# An antibody Fv against ribosomal protein uS15

The target is small ribosomal subunit protein uS15 from Methylacidiphilum infernorum.

Target sequence: MEVETDKKKLIESFRLHEKDTGSAVVQVALLTQKIKRLTAHLQNNRKDHSSRRGLLRMVNRRRKLLEYLNRTEPEKYREMLSRLSLRK

Starting heavy (HC) and light (LC) chains, each numbered sequentially: VH: QITLKESGPTLVKPTQTLTLTCSFSGFSLDDPDFAVGWIRQPPGKALEWLALIASNDKKYHTTSLKTRLTISKDTSKNQVVLTMTNMDPVDTATYYCARFLDVVLYGPGDVAIWGQGTTVTVSS VL: ELVLTQPPSVSAAPGQKVTISCSGSSSDFGEYLVSWYQQLPGTAPKLLIYDNNKRPSGIPDRFSGSKSGTSATLGITGLQTGDEADYYCGTYDVILQSYVFGGGTELTVL

Here is the predicted structure of the unmutated complex.
């Protein structure tokens, strides 16, 4: 319940238009949250190769989405980076 | 358009602390994708990444030198500073500061733009 | 810790093609995005290829990158004497949150 509620709040906070639920902005926000959790897990579980591969894929996917945002909507890109930097 | 330049001593004695400064233009410490770091290269040897400082003051260091390295921003001068303690002759190298590409969200990405480098010799 | 291994040297004649390999020490290297750097004699390195196969603006298309299995490859066609340099592969280590370079490859154009 708590995880599901946090996900819904995250999606709504980054939603800019009716069609934004699957948008690059929302996906970057969701990936950032998952990356934080998995990075912390792997600091104490370095031999978990399955999670390590998952972390690599999420990091690379987020990078590609951010490159897309920078190319297509540079103002949203800068706003997204600032919002993510403020969320610890 | 983006440039970086290293400054600091070219000769230090063993056990001394090295302080290097990176001055840059064409981008700002306030950019949300700001990332500046350091790489060194001993004579005739391979490149070695040392440290990175990103936006929101996040810092990363190579594991083998983590206890000897400090990286910081000087916002009043628009500079990045690297400090390395307990210098040894094996630390003789050319030191580069550089702008890194995609850093804020996970750590050091690729090295986009390099300074010209400064050679530091550690000798008695 | 991820280690990147390159041949120490390669050589070829002007106008020919050469490839430089970069292999990673971990089984998950296929998931990493690899970059290549060129260091001309007496100069700082510069970014040549990123994301396995993408060229920054200003890099001619005779430089190419590819990734297959556990190995990344830099290809250079139409070799010129000005291509004589050291070439490094590089990538990030997701566990250590650090950057890793290969040992470098010295290209000689004969």
């Amino acid at each position: 319940m708590e995880v599901e509620t946090d996900k819904k709040k995250l999606i709504e906070s980054f939603r800019l238009h009716e069609k934004d639920t699957g948008s690059a902005v929302v996906q970057v926000a969701l990936l950032t949250q998952k990356i934080k959790r998995l990075t912390a897990h792997l600091q104490n579980n370095r031999k978990d190769h399955s999670s390590r591969r998952g972390l690599l894929r999420m990091v690379n996917r987020r990078r590609k989405l951010l490159e897309y945002l920078n190319r297509t909507e540079p103002e949203k890109y800068r706003e997204m980076l600032s919002r993510l930097s403020l969320r610890k | 358009q983006i440039t970086l330049k290293e400054s600091g001593p070219t000769l230090v004695k063993p056990t001394q602390t090295l302080t290097l400064t990176c001055s840059f233009s064409g981008f700002s410490l306030d950019d949300p994708d700001f990332a500046v770091g350091w790489i060194r290269q001993p004579p005739g040897k391979a490149l070695e990444w040392l440290a990175l400082i990103a936006s929101n003051d996040k810092k990363y260091h190579t594991t083998s030198l983590k206890t000897r390295l400090t990286i910081s921003k000087d916002t009043s001068k628009n500079q990045v500073v690297l400090t390395m303690t307990n210098m040894d002759p094996v630390d003789t190298a050319t030191y580069y500061c550089a702008r890194f590409l995609d850093v804020v969200l996970y750590g050091p990405g690729d090295v986009a733009i390099w300074g010209q480098g400064t050679t530091v010799t550690v000798s008695s | 810790e991820l280690v990147l291994t390159q041949p120490p040297s390669v050589s070829a004649a002007p106008g020919q093609k050469v490839t430089i390999s970069c292999s990673g020490s971990s089984s998950d290297f296929g998931e990493y995005l690899v970059s290549w750097y060129q260091q001309l004699p007496g100069t700082a390195p510069k970014l040549l290829i990123y994301d396995n196969n993408k060229r920054p603006s200003g890099i001619p298309d005779r430089f190419s990158g590819s990734k297959s299995g556990t190995s990344a490859t830099l290809g250079i066609t139409g070799l010129q004497t000005g291509d004589e340099a050291d070439y490094y592969c590089g990538t990030y280590d997701v566990i250590l949150q650090s950057y890793v370079f290969g040992g470098g490859t010295e290209l000689t154009v004969l």

All structures here are computed, and their consequences for binding are predictions that no experiment has checked.

## The light-chain loops and CDR-H2

The variant HC Phe34Ile + HC Lys58Glu + LC Glu31Arg + LC Leu96Ala brings a large predicted loss against the starting design, which remains the template. No reliable binding pose emerges. In the template, LC Glu31 lies against target Leu56, pairs with target Arg57 and makes a backbone hydrogen bond to target Asn60, while the other substituted residues have little or no contact. Charge reversal beside Arg57 is a plausible cause, though it is not isolated here.

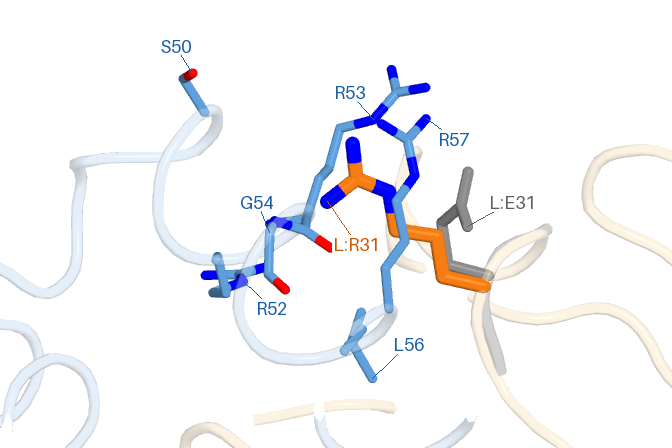
LC Glu31Arg overlaid on the template's pose near target Arg53, Leu56 and Arg57, with the old side chain gray, the new one orange and target residues blue. Each close-up shows one of several predicted models, with close polar atoms joined by dashes; a bond that most other predictions lack is treated as absent in the text.

LC Tyr32Thr + LC Gln97Ala also gives a large predicted loss, and the complex cannot be modeled with confidence. LC Tyr32 normally rests on target Leu56, whereas LC Gln97 only grazes target Thr39 and Gln43. Threonine may be too small to cover the leucine as the aromatic ring does, but either substitution could contribute.

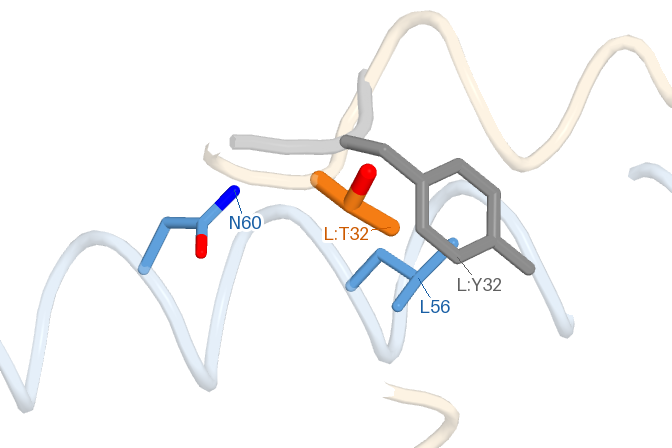
LC Tyr32Thr beside target Leu56 and Asn60.

HC Lys58Glu + LC Leu96Ala yields a predicted gain and becomes the template. Where HC Lys58 has no lasting contact, the glutamate forms a salt bridge with target Arg87, while LC Ala96 gives up a faint contact with target Arg46. The binder shifts, bringing HC Asp102 and HC Leu105 to target Tyr77 and taking HC Tyr106 off target Ile35. The new charge pair is an attractive explanation, although the alanine may share the credit.

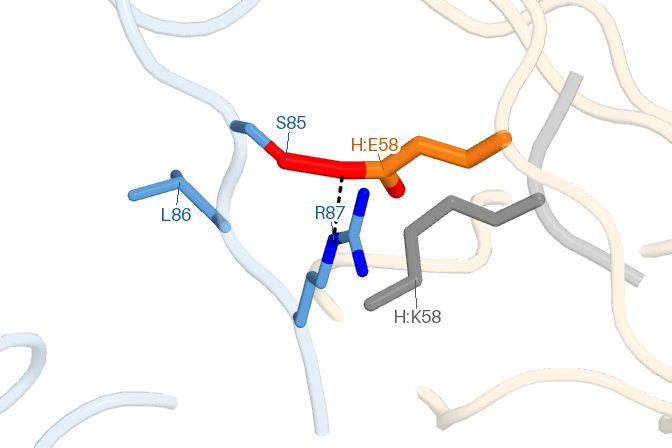
HC Lys58Glu with target Ser85, Leu86 and Arg87.

## CDR-H3 and the surrounding loops

With HC Gly107Leu, the result is a predicted loss. The leucine reaches target Val59, which the glycine does not, but the pose moves. HC Leu105 trades target Leu66 and Glu67 for Arg62, Leu84 and Ser85, and HC Asp102 loses its hydrogen bond to target Tyr77. The added hydrophobic contact apparently fails to repay the rearrangement.

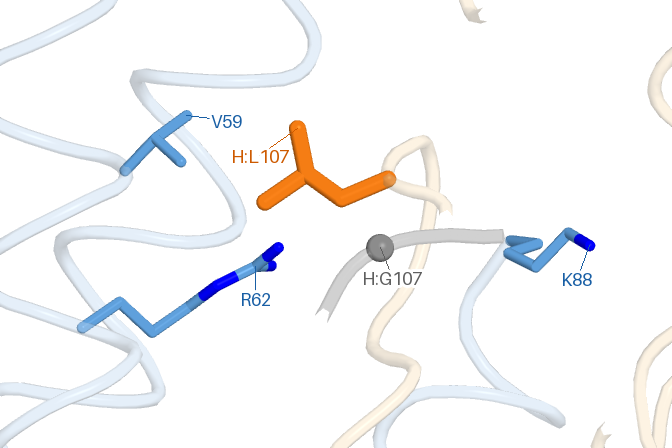
HC Gly107Leu among target Val59, Arg62 and Lys88.

HC Glu58Lys + LC Tyr92Arg likewise produces a predicted loss. Restoring the lysine removes the salt bridge to target Arg87, and the shifted CDR-H3 loses contacts with target Glu67 and Tyr77. LC position 92 engages the target with neither side chain. Both substitutions add positive charge near an arginine-rich surface, which may be the common liability.

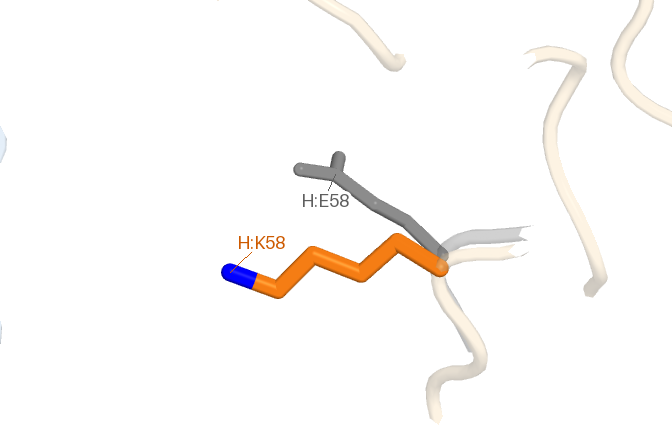
HC Glu58Lys, with the template overlaid on the new pose and no target residue near enough to draw.

HC Asp33Glu + HC Tyr106Phe + HC Gly107Glu + LC Tyr92Trp leaves predicted binding essentially unchanged, so the template stays. HC Phe106 settles against target Leu66, Tyr77 and Leu81, where the tyrosine only brushes Glu67, and HC Glu107 reaches target Val59 and Arg63. HC Glu33 stays marginal and LC Trp92 unengaged. Losses elsewhere, including HC Pro32 against target Arg78 and HC Val104 against target Leu81, may cancel the new packing.

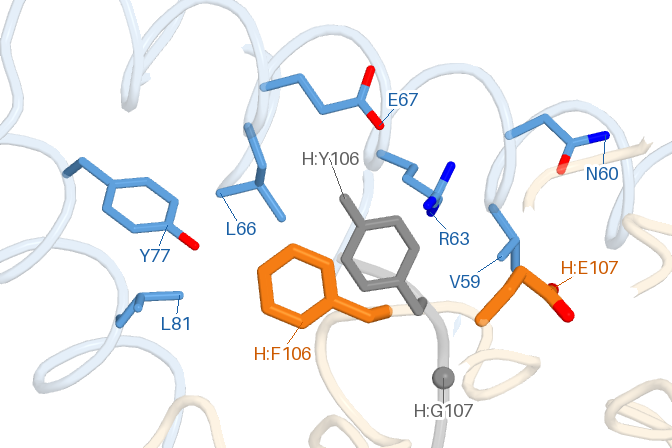
HC Tyr106Phe and HC Gly107Glu with target Val59, Arg63, Leu66, Tyr77 and Leu81.

On its own, HC Asp33Glu gives a predicted loss. The aspartate just reaches target Leu81, while the longer glutamate hydrogen-bonds to target Tyr77. In the altered pose, however, HC Val104 leaves target Leu81 and LC Lys54 loses its salt bridge to target Glu67. In this template the new bond seems to cost more than it returns.

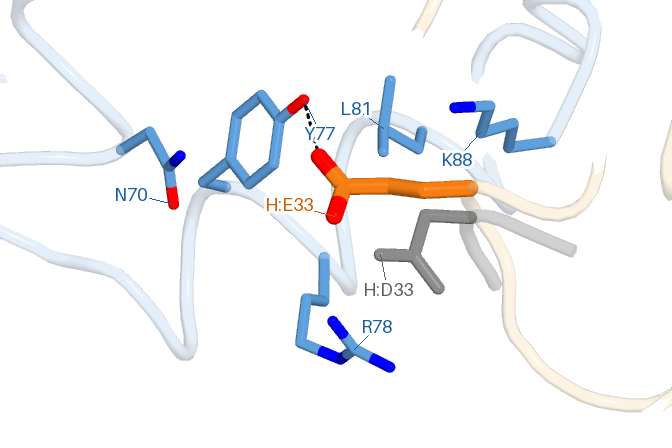
HC Asp33Glu near target Tyr77, Arg78 and Leu81.

HC Tyr106Arg is about neutral in the prediction and is not kept. The tyrosine's glancing contact with target Glu67 disappears, and the arginine finds no stable partner. HC Pro32 and HC Asn56 pick up target Arg87, perhaps offsetting the broken salt bridges from LC Asp51 to target Arg63 and from LC Lys54 to target Glu67.

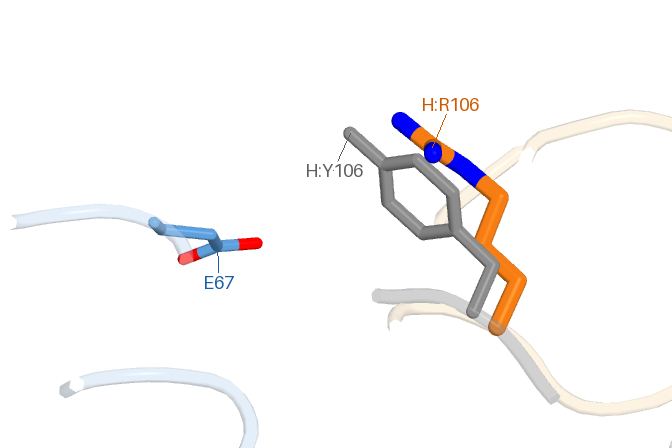
HC Tyr106Arg beside target Glu67.

For HC Val103Ile + LC Ser26Thr + LC Leu33Asp + LC Tyr92Gly, a loss is predicted. LC Asp33 replaces the leucine's packing against target Arg63 with a salt bridge, while the other new residues make slight contact at most. The binder moves, and CDR-H3 gains contacts with target Ile35 and Arg62 but sheds others with Glu67 and Tyr77. A well-matched charge pair is evidently not enough to carry this combination.

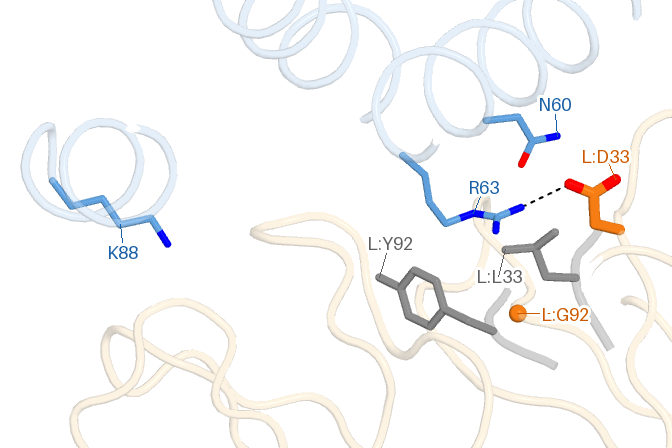
LC Leu33Asp and LC Tyr92Gly with target Asn60, Arg63 and Lys88.

HC Tyr106Val + LC Ser26Pro comes out as a predicted loss. HC Val106 sits against target Val59 instead of skimming Glu67, and neighboring HC Leu105 comes away from target Glu67 and Tyr77. LC Pro26, like the serine, scarcely meets target Arg52. Either the displaced CDR-H3 or the proline's constraint on the CDR-L1 backbone could be responsible.

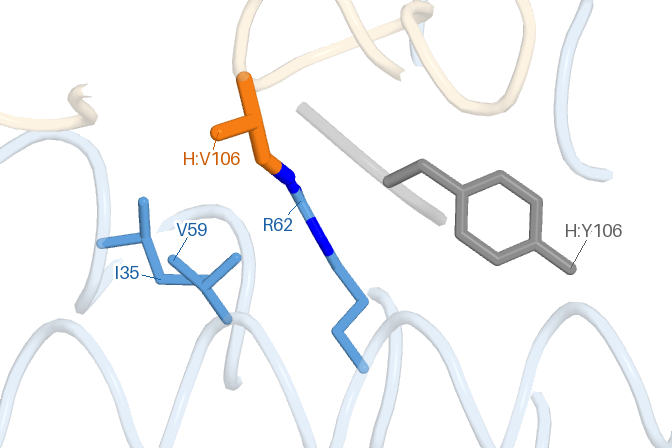
HC Tyr106Val near target Ile35, Val59 and Arg62, with the template overlaid on the new pose.

## The light-chain carboxylates

LC Glu31Arg alone causes a large predicted loss, leaving no dependable pose. The glutamate's salt bridge to target Arg57, flanked by its contacts with Leu56 and Asn60, cannot be made by an arginine, which would probably be repelled instead. This substitution is sufficient to account for the first variant's result, though it does not show that HC Phe34Ile is harmless.

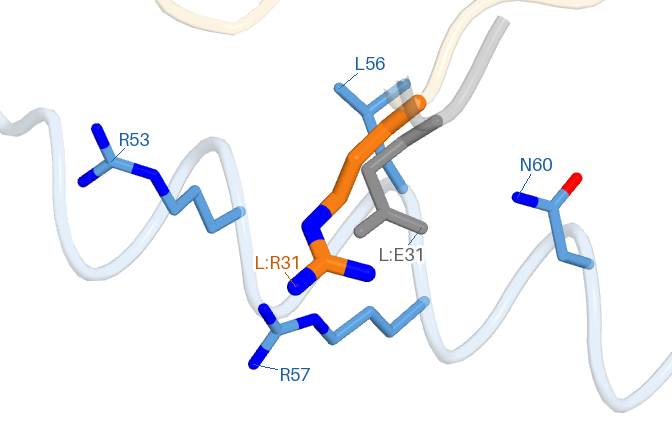
LC Glu31Arg overlaid on the template's pose, with target Arg53, Leu56, Arg57 and Asn60.

HC Glu58Ser + LC Ser26Gln + LC Asp28Trp + LC Asp51Phe also incurs a large predicted loss, and the binder's placement becomes uncertain. In the template, HC Glu58, LC Asp28 and LC Asp51 pair with target Arg87, Arg52 and Arg63, respectively, while LC Ser26 lightly touches Arg52. Removing these carboxylates probably undoes the charge complementarity, and the bulky aromatic replacements may add crowding.

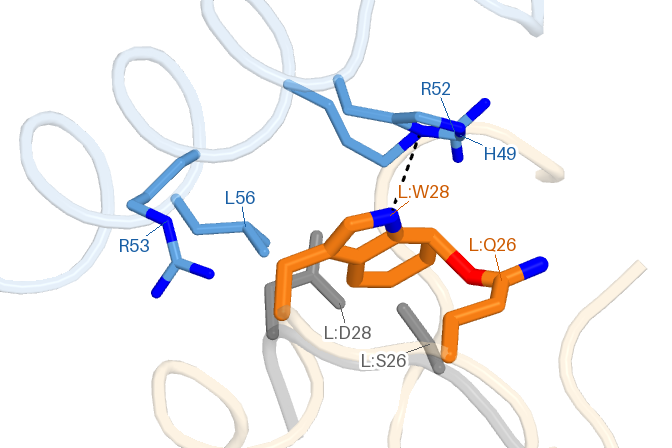
LC Asp28Trp and LC Ser26Gln with target His49, Arg52, Arg53 and Leu56.

## The loops around target Arg63, Glu67 and Tyr77

HC Asp33Glu + HC Asp102Arg + HC Pro108Gln + HC Asp110Phe delivers a predicted gain and is adopted as the template. HC Arg102 gives up the aspartate's hydrogen bond to target Tyr77 and pairs with target Glu67, despite lying near the like-charged Arg63. HC Glu33 now bonds to Tyr77 and lies against target Leu81. HC Gln108 reaches target Val59, unlike the proline, while HC position 110 stays out of contact.

In the new pose, HC Leu105 moves onto target Leu81 and Leu84, a suitably hydrophobic setting. Since HC Asp33Glu alone is a predicted loss, it may either benefit from its new neighbors or be outweighed by them.

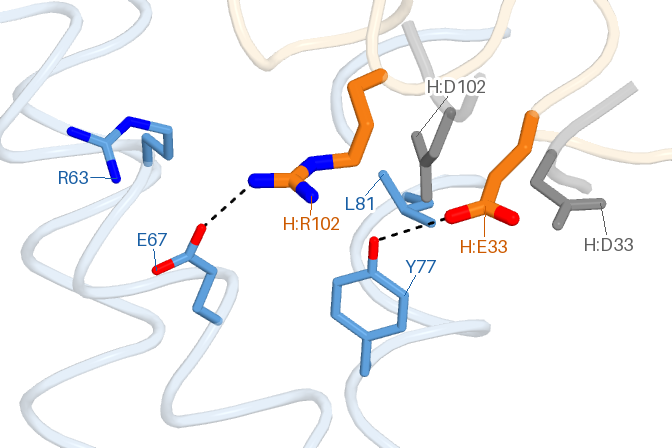
HC Asp102Arg and HC Asp33Glu with target Arg63, Glu67, Tyr77 and Leu81.

HC Leu101Phe adds a further predicted gain and is carried into the template. Neither side chain holds a contact with the target, so any benefit is presumably indirect, perhaps through the shape of CDR-H3. HC Arg102 gains a hydrogen bond to target Tyr77, HC Glu33 packs against the same ring, and HC Asn56 bonds to the backbone of target Ser85. Meanwhile, LC Val94 releases target Leu55 and Leu56.

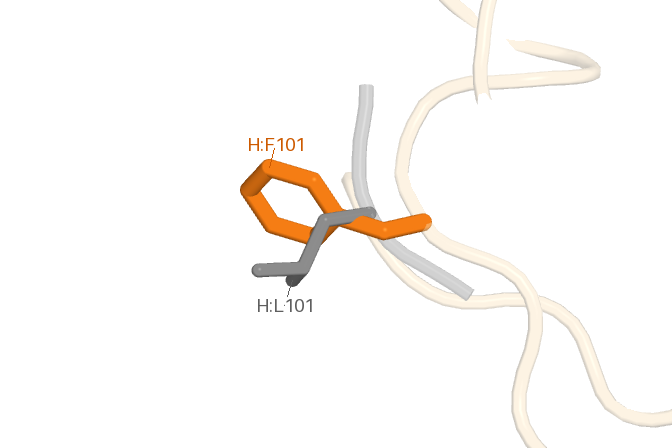
HC Leu101Phe, with no target residue close enough to be shown.

LC Asp51Asn leads to a large predicted loss. The aspartate lies near target Glu67, so a neutral amide might be expected to relieve repulsion. Instead, the asparagine finds no partner and the pose changes, separating HC Asp31, HC Pro32 and HC Glu33 from their interactions with target Arg78, Leu81 and Tyr77, even as HC Leu105 gains packing. The local contacts do not explain this; the aspartate may help orient the binder.

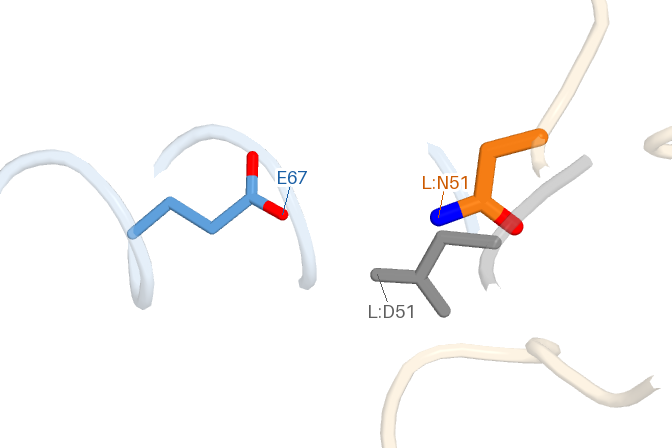
LC Asp51Asn beside target Glu67.

HC Pro32Ala + HC Glu33Thr + HC Leu105Phe + HC Tyr106Val registers a predicted loss. HC Ala32 keeps the proline's contacts, and HC Phe105 adds packing against target Leu66 and Leu84. However, HC Thr33 lacks the glutamate's bonds to target Tyr77 and Arg78, and HC Val106 no longer reaches target Leu66 or Tyr77. HC Arg102 also lets go of Tyr77, suggesting that extra hydrophobic bulk does not replace the polar network around that residue.

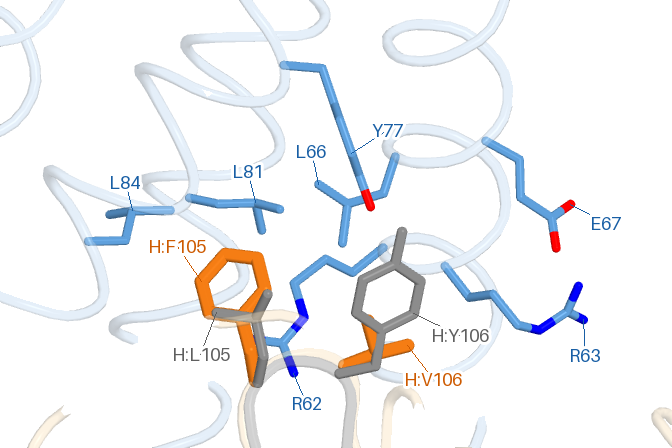
HC Tyr106Val and HC Leu105Phe with target Arg62, Arg63, Leu66, Tyr77, Leu81 and Leu84.

For HC Pro32Val + HC Gln108Asp, the prediction is again a loss. The valine preserves packing against target Leu81 and Ser85. HC Asp108 forms a salt bridge with target Arg63 but forfeits the glutamine's contact with Val59 and hydrogen bond to Asn60. Bonds from HC Arg102 to target Tyr77 and from LC Ser26 to target Arg52 also vanish. The longer, neutral amide may fit this site better, though a cost from replacing the proline cannot be excluded.

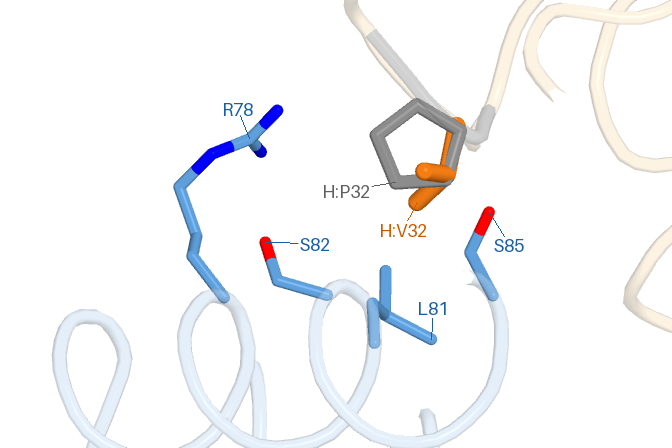
HC Pro32Val near target Arg78, Leu81, Ser82 and Ser85.

HC Tyr106Met + HC Gly107Ala + LC Tyr32Asp + LC Asp51Ser suffers a large predicted loss. HC Met106 packs broadly but lacks the tyrosine's hydrogen bond to target Tyr77, and HC Ala107 remains peripheral. LC Asp32 abandons target Leu56, while LC Ser51 makes no lasting contact. Both light-chain positions figure in earlier large predicted losses, making them the likelier causes.

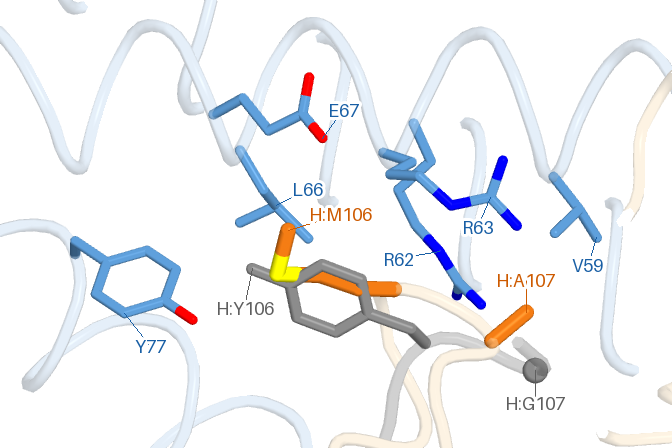
HC Tyr106Met and HC Gly107Ala with target Val59, Arg62, Arg63, Leu66, Glu67 and Tyr77.

## The interface as a whole

The best design is the template completed by HC Leu101Phe, a large predicted gain over the start with a confidently modeled interface. It carries HC Asp33Glu + HC Lys58Glu + HC Leu101Phe + HC Asp102Arg + HC Pro108Gln + HC Asp110Phe + LC Leu96Ala.

Final sequence: VH: QITLKESGPTLVKPTQTLTLTCSFSGFSLDDPEFAVGWIRQPPGKALEWLALIASNDEKYHTTSLKTRLTISKDTSKNQVVLTMTNMDPVDTATYYCARFFRVVLYGQGFVAIWGQGTTVTVSS VL: ELVLTQPPSVSAAPGQKVTISCSGSSSDFGEYLVSWYQQLPGTAPKLLIYDNNKRPSGIPDRFSGSKSGTSATLGITGLQTGDEADYYCGTYDVIAQSYVFGGGTELTVL

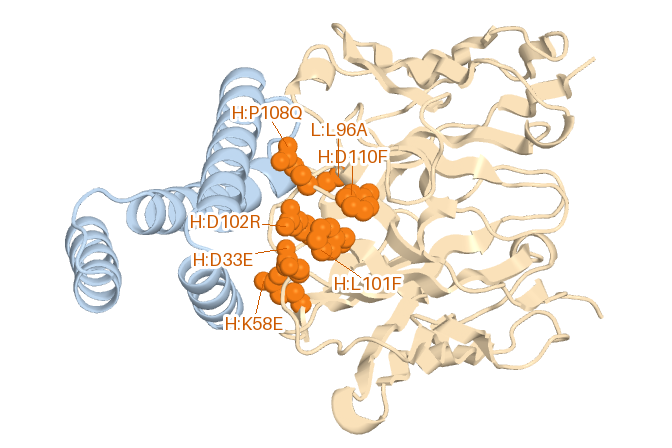
The final complex, with the target pale blue, the binder pale orange and side chains that differ from the start as orange spheres.

The predictions favor a binder that meets this target's arginines with carboxylates and covers the hydrophobic residues between them. In the light chain, that means Asp28 and Glu31 facing target Arg52 and Arg57, with aromatic LC Tyr32 and aliphatic LC Ile95 over target Leu56. In the heavy chain, Asp31 and Glu33 face target Arg78. HC Glu58 is less certain, since its bridge to target Arg87 is absent from the final model.

Around target Tyr77, the models favor hydrogen bonding from HC Glu33, HC Arg102 and HC Tyr106 together, with HC Phe101 apparently supporting them indirectly. Nonpolar HC Pro32 and HC Leu105 cover target Leu81, and the long, neutral side chain of HC Gln108 spans target Val59, Asn60 and Arg63.

The predictions disfavor arginine at LC position 31, replacement of LC Asp51 and, less directly, removal of the ring at LC Tyr32. They also argue against adding a local contact at the price of displacing the loops that already engage the target.